# Designing a helical minibinder against UreE

A tyrosine sits in a loop of the urease accessory protein UreE from Sphingobacterium, followed by an aspartate and an alanine. This loop offers a binder an aromatic surface beside hydrogen-bonding groups, while strands elsewhere in the site supply leucines and charged side chains. Our binder is a 73-residue miniprotein that meets this target with two helices. All structures and binding effects here are computed predictions, with no experimental measurements behind them.

Target sequence: MIFIEKLPQDLVVQQNEVDFLELEWYEVNRTYLKRKTVLGVPVKIQWTEKLTLQDGQVIYQDEGVSIRIRIKECLCILLTSDSIHTIGKFCYDVGNRHLPIFQVSDQRIAVSYDARLFQALKEKYEDQVVLEEMKLLPNTALKAFGNFI

Starting binder: NSPGMSPEEIAEEAKDLIYMMLDTISKIEDAAEQLKEAIKEGNERAVEYLLRKIEEYVVELNDKFNELVELLQ

Each mutant is made from, and compared with, the best design so far, called the reference.

## The strand patch and the polar edges

We begin with A38L and R45W together. Binder Ala38, in helix 1, grazes target Tyr113 and Ala115, while Arg45, in helix 2, rests against target Leu131 and forms a salt bridge with Glu133. Predicted affinity is far lower, and the mutant cannot be placed reliably on the target. Added bulk may be responsible, at either position.

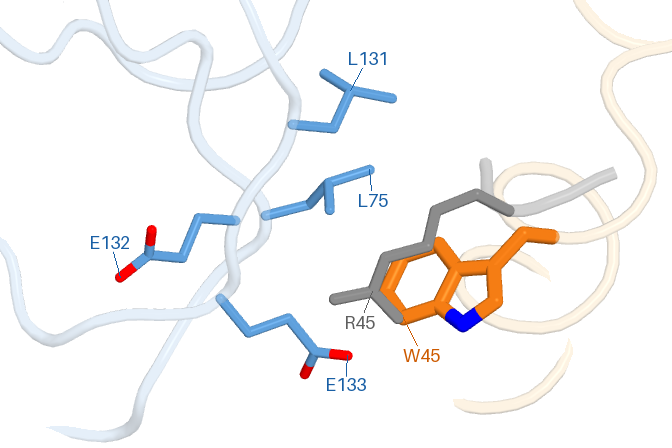
R45W overlaid on the reference pose, with the old side chain gray, the new one orange, and target Leu75, Leu131, Glu132 and Glu133 blue. These views use one predicted model apiece and draw its polar contacts as dashes; a bond that most other predictions lack is treated as absent in the text.

R45Y alone puts a phenol ring in place of the same arginine beside target Leu131 and Glu133. This mutant underperforms badly in silico, again without a dependable binding geometry. A rigid aromatic ring probably fits poorly where the flexible arginine chain lies.

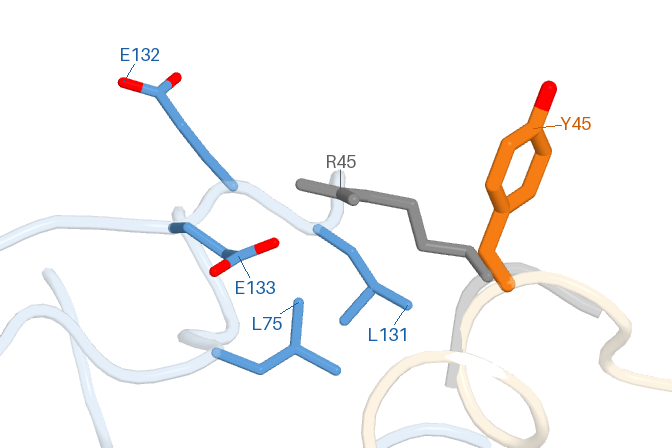
R45Y overlaid on the reference pose, near target Leu75, Leu131, Glu132 and Glu133.

Late in helix 2, E67Q neutralizes a glutamate that pairs with target Lys34. Predicted affinity is essentially unchanged, and the replacement is not kept. The glutamine only brushes target Lys36, suggesting that the original salt bridge contributes little.

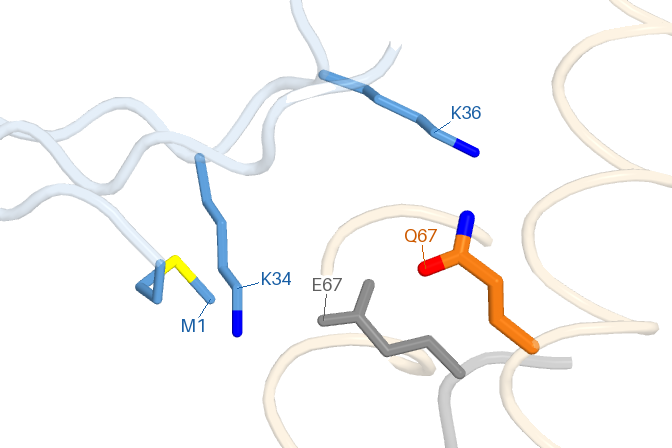
E67Q with target Met1, Lys34 and Lys36.

K27M and E37Y both alter helix 1. Binder Lys27 pairs with target Glu27 but lies near the positive Arg30 and Arg35, and binder Glu37 pairs with target Arg116. The mutant performs on a par with the reference in silico and is set aside. Met27 now lies against target Tyr26, Tyr37 leans on target Arg116, and binder Lys64 hydrogen-bonds to the backbone of target Lys34. Gains and losses may cancel.

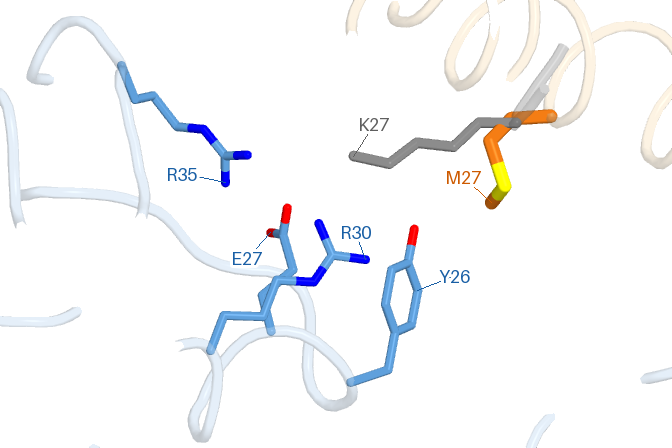
K27M with target Tyr26, Glu27, Arg30 and Arg35.

Y49I replaces a helix 2 tyrosine that covers target Cys74, Leu75 and Glu133 and hydrogen-bonds to the Leu75 backbone. Predicted affinity is lower. Isoleucine still touches Leu75 and Glu133 but loses Cys74 and the hydrogen bond, and contacts shift elsewhere too. Hydrophobic character alone seems a poor substitute for the reach and hydroxyl of tyrosine.

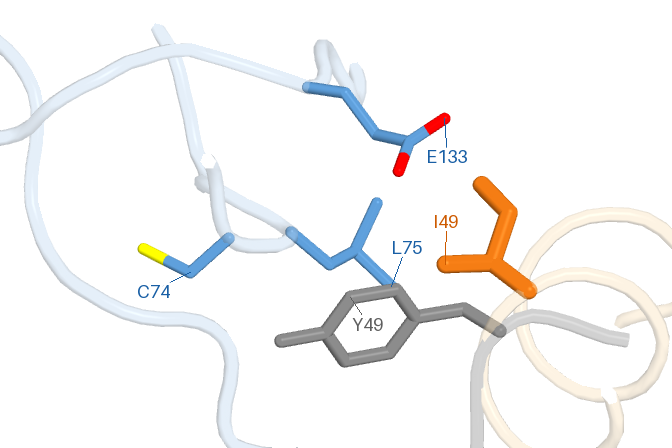
Y49I with target Cys74, Leu75 and Glu133.

## Polar contacts along both helices

E13K and Q34I come together in helix 1. Binder Glu13 forms a salt bridge with target Lys34, while binder Gln34 sits against target Asp114, hydrogen-bonding to it and to the Ala115 backbone. The mutant underperforms by a wide margin in silico, and no trustworthy complex emerges. Charge reversal beside a lysine and loss of the amide are both plausible causes.

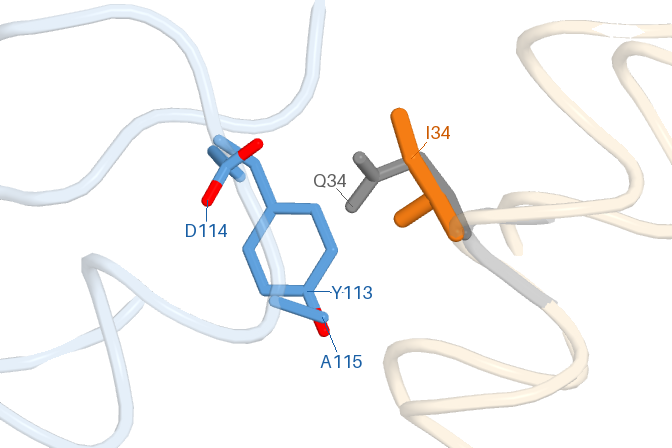
Q34I overlaid on the reference pose, near target Tyr113, Asp114 and Ala115.

E37D shortens the binder's partner for target Arg116, and the accompanying R52Q replaces a helix 2 arginine paired with target Glu133. Predicted affinity is much lower. Asp37 keeps its salt bridge, whereas Gln52 makes no lasting contact. This points toward the loss of Arg52, although the pair does not isolate it.

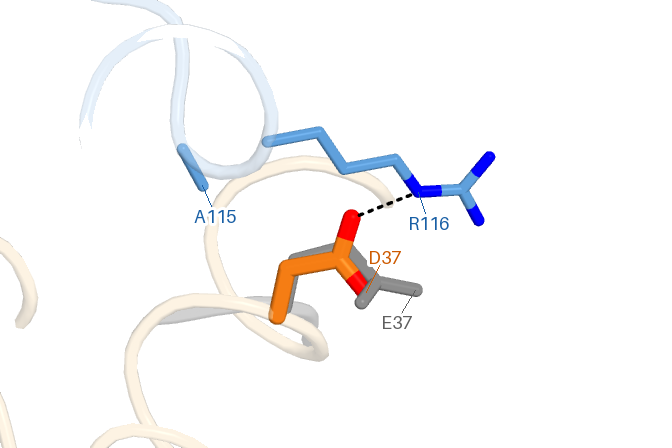
E37D with target Ala115 and Arg116.

E67N exchanges the binder glutamate paired with target Lys34 for a short amide. There is no appreciable change in predicted affinity, so the starting design remains the reference. Like glutamine, asparagine just skims target Lys36, supporting the idea that this charge is dispensable.

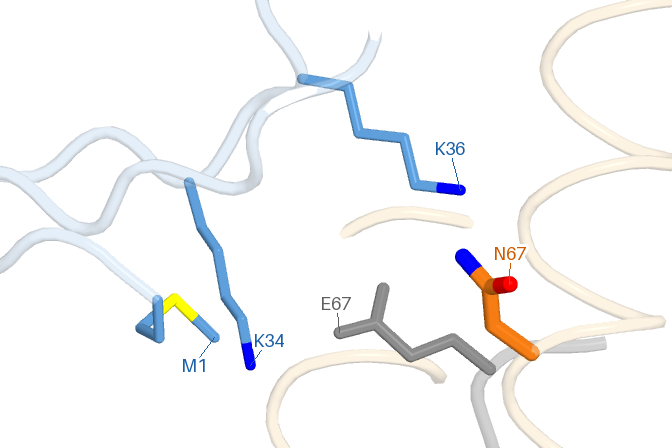
E67N with target Met1, Lys34 and Lys36.

K27V removes the binder lysine that is attracted to target Glu27 and repelled by Arg30 and Arg35. Predicted affinity is higher, and this mutant becomes the reference. Valine makes only glancing contact with target Tyr26. On helix 2, Tyr57 gains a hydrogen bond to target Glu24, while Lys53 loses its pairing with that glutamate and its proximity to target Lys72. Relief of repulsion is a likely explanation. K27M also removes the charge, but its companion E37Y may mask a benefit.

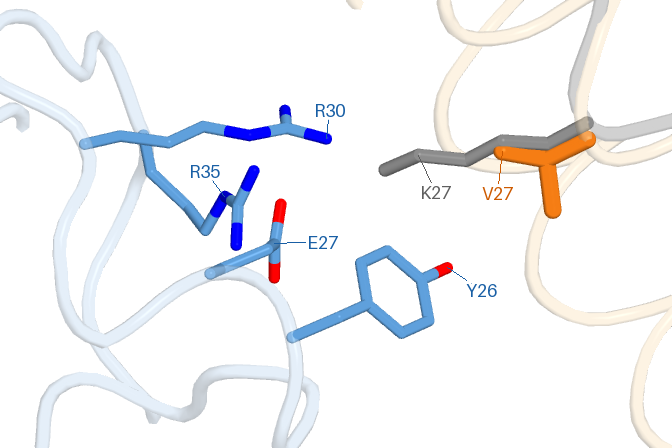
K27V with target Tyr26, Glu27, Arg30 and Arg35.

## Around the target's Tyr113 loop and Lys72

L50V shortens a helix 2 leucine in light contact with target Tyr113. The mutant underperforms the new reference in silico. Valine has no persistent target contact, binder Tyr57 loses its bond to target Glu24, and binder Lys53 returns to its earlier neighbours. The leucine may help seat the helix more than its faint contact suggests.

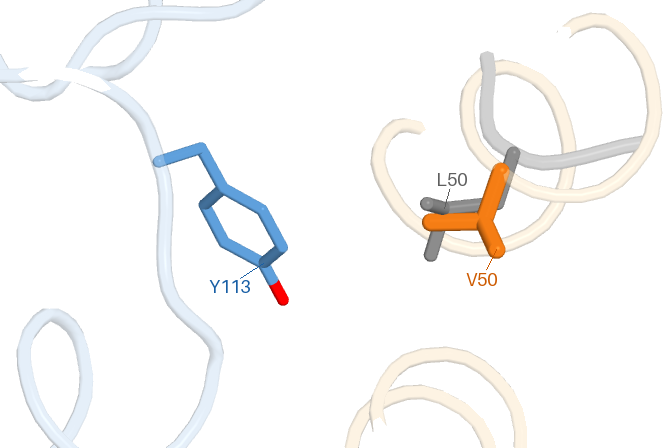
L50V with target Tyr113.

Further along helix 2, E56Q neutralizes the salt-bridge partner of target Lys72. Predicted affinity holds about level, and the reference stays. The glutamine does not engage the target, so this ion pair appears to offer little net benefit, as is common when water competes for the charges.

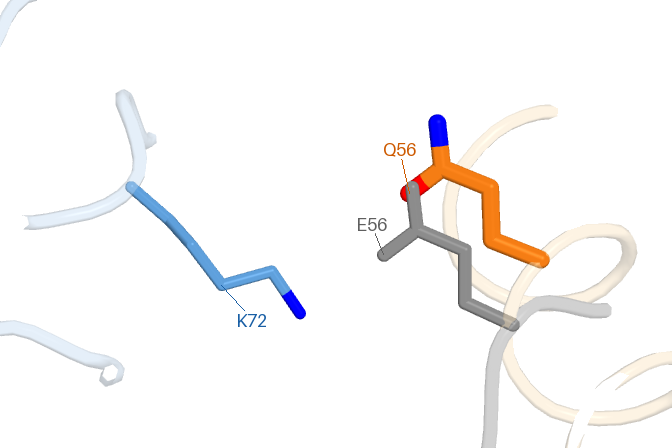
E56Q with target Lys72.

M20F and A46D change a residue on each helix. Binder Met20 lies against target Lys34, and Ala46 against target Tyr113. The result is far lower predicted affinity, with no reliable placement of the binder. Pressing a carboxylate against an aromatic ring could be costly, but the larger phenylalanine could also interfere.

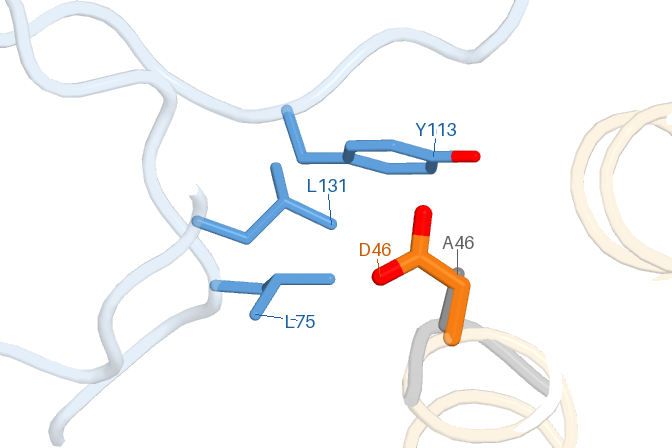
A46D overlaid on the reference pose, near target Leu75, Tyr113 and Leu131.

Q34V changes only the binder glutamine that hydrogen-bonds to target Asp114 and the Ala115 backbone. In silico, the mutant underperforms severely. Valine touches target Tyr113 instead, and its side chain cannot form hydrogen bonds. The loop apparently needs a well-placed polar partner, which may also help explain the mutant containing Q34I.

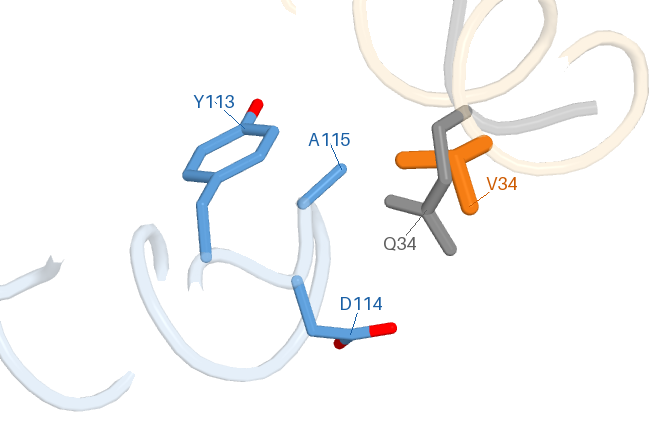
Q34V with target Tyr113, Asp114 and Ala115.

D30Y is paired with E56H. Binder Asp30, in helix 1, has no regular partner on the target, while Glu56 bridges to target Lys72. This mutant outperforms the reference in silico, and both replacements are carried forward. Tyr30 hydrogen-bonds to target Asp114, and His56 to target Lys72. Binder Tyr57 also reaches that lysine, and binder Arg45 trades a bond to the target's Leu131 backbone for a salt bridge with Glu133. Extra hydrogen bonding at the loop is an appealing explanation, but neither replacement can be credited alone.

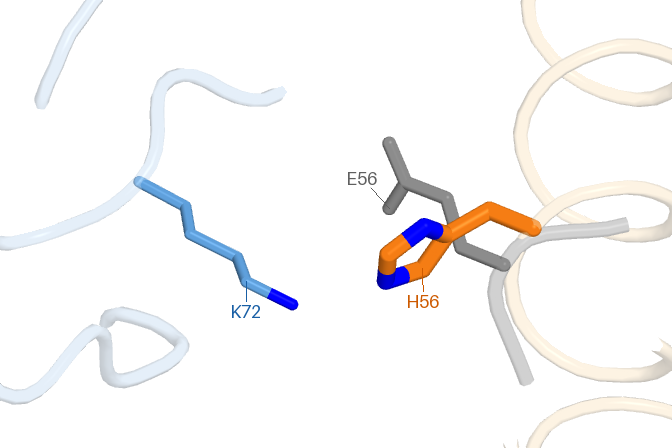
E56H with target Lys72.

Q34Y puts a large polar ring in place of the binder amide bonded to target Asp114 and Ala115. Predicted affinity falls far below that of the reference. Tyr34 spreads over target Tyr113, Asp114 and Ala115 and still hydrogen-bonds to Asp114, but the Ala115 backbone bond disappears, as does the bond from binder Tyr30. Valine also lacks that backbone bond, suggesting that glutamine's geometry matters more than broad contact.

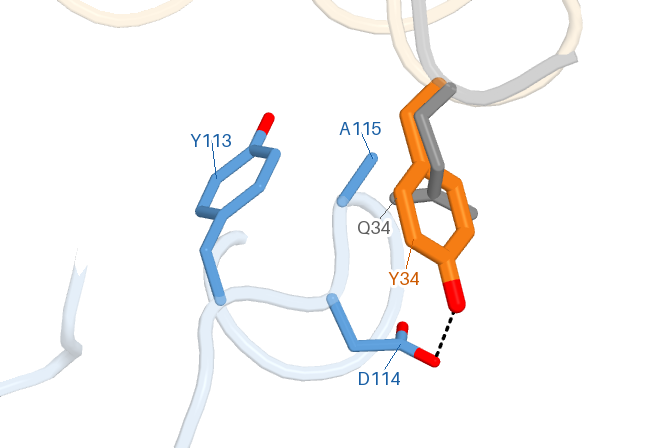
Q34Y with target Tyr113, Asp114 and Ala115.

## The surface around target Leu75 and Leu131

Y49T substitutes a small alcohol for the binder ring that spans target Cys74, Leu75 and Glu133 and bonds to the Leu75 backbone. The mutant greatly underperforms in silico. Threonine touches Leu75 and hydrogen-bonds to Glu133, while binder Arg45 loses its salt bridge to that glutamate. Like isoleucine, this short, branched residue probably cannot fill the tyrosine's space.

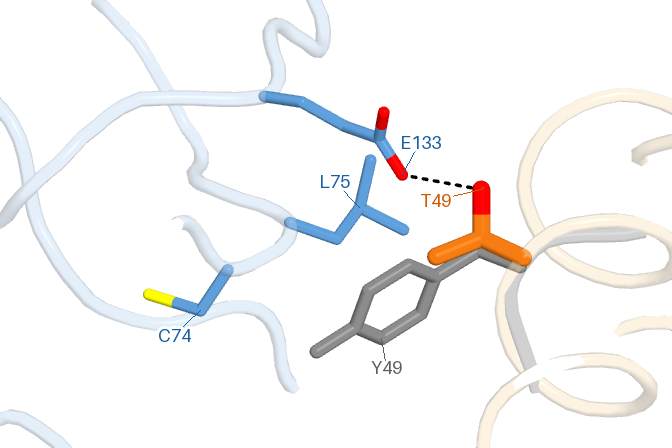
Y49T with target Cys74, Leu75 and Glu133.

D16F and R45I each exchange a charge for a hydrophobic group. Binder Asp16, in helix 1, hydrogen-bonds to target Tyr32 and pairs with Lys34 and Lys44, while binder Arg45 contacts target Leu131 and Glu133. Predicted affinity is about the same, and neither replacement is kept. Phe16 rests on target Tyr32 and Ile45 on target Leu131. Binder Glu13 and Glu67 pick up salt bridges to the target lysines, although Tyr49 loses its backbone bond. Packing and new ion pairs may offset the losses, and position 45 seems to accept an aliphatic chain more readily than a ring, at least in this pairing.

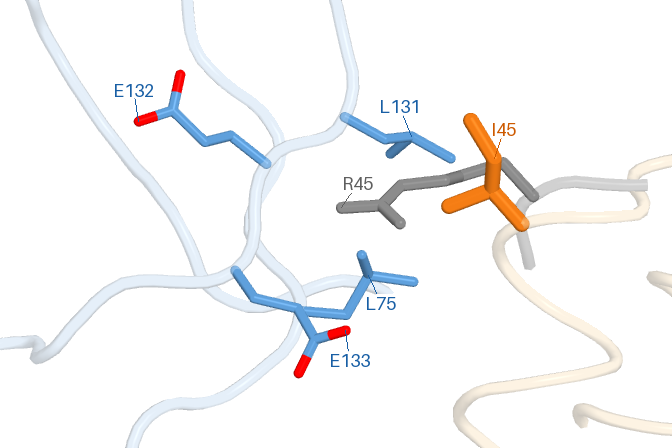
R45I with target Leu75, Leu131, Glu132 and Glu133.

A46P and L50R alter helix 2 where Ala46 sits against target Tyr113 and Leu50 grazes it. Predicted affinity is far lower. Pro46 contacts target Leu75, Tyr113 and Leu131, and Arg50 bonds to the Tyr113 backbone, but binder Arg45 loses its salt bridge and Tyr57 its bond to target Lys72. Proline may distort the helix, or arginine may place a charge unfavorably; the two effects cannot be separated.

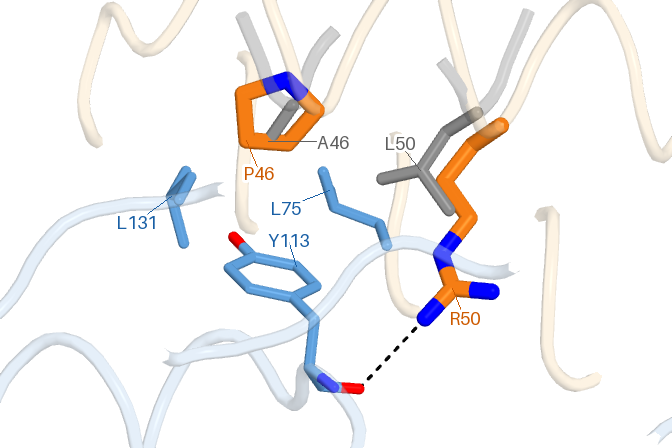
A46P and L50R with target Leu75, Tyr113 and Leu131.

## The whole interface

The best design carries K27V, D30Y and E56H, and its predicted affinity is far higher than that of the starting binder. Its interface is modelled with confidence.

Final binder: NSPGMSPEEIAEEAKDLIYMMLDTISVIEYAAEQLKEAIKEGNERAVEYLLRKIEHYVVELNDKFNELVELLQ

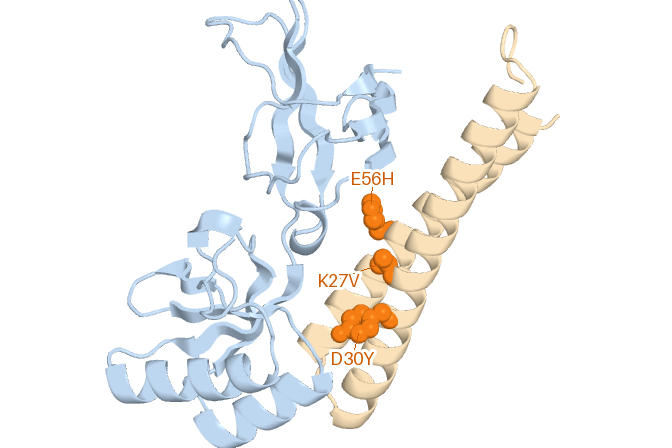
The final complex, with the target pale blue, the binder pale orange, and side chains that differ from the start as orange spheres.

The predictions most clearly favor glutamine at binder position 34, hydrogen-bonding to target Asp114 and the Ala115 backbone, and tyrosine at 49, covering target Cys74, Leu75 and Glu133. They also prefer leucine to valine at 50, and valine to lysine at 27, near the target's arginines. Binder Tyr30 and His56 are favored as a pair, offering hydrogen bonds to target Asp114 and Lys72. Keeping a small Ala46 against target Tyr113 and a positive Arg52 opposite target Glu133 looks prudent, though that evidence comes only from double replacements.

The predictions argue against an aromatic ring at binder position 45, short branched residues at 49, and either hydrophobic or bulky substitutes at 34. The negative charges at 56 and 67 appear optional. Overall, the modelled target rewards side chains of suitable length and hydrogen-bonding geometry more reliably than it rewards additional contact.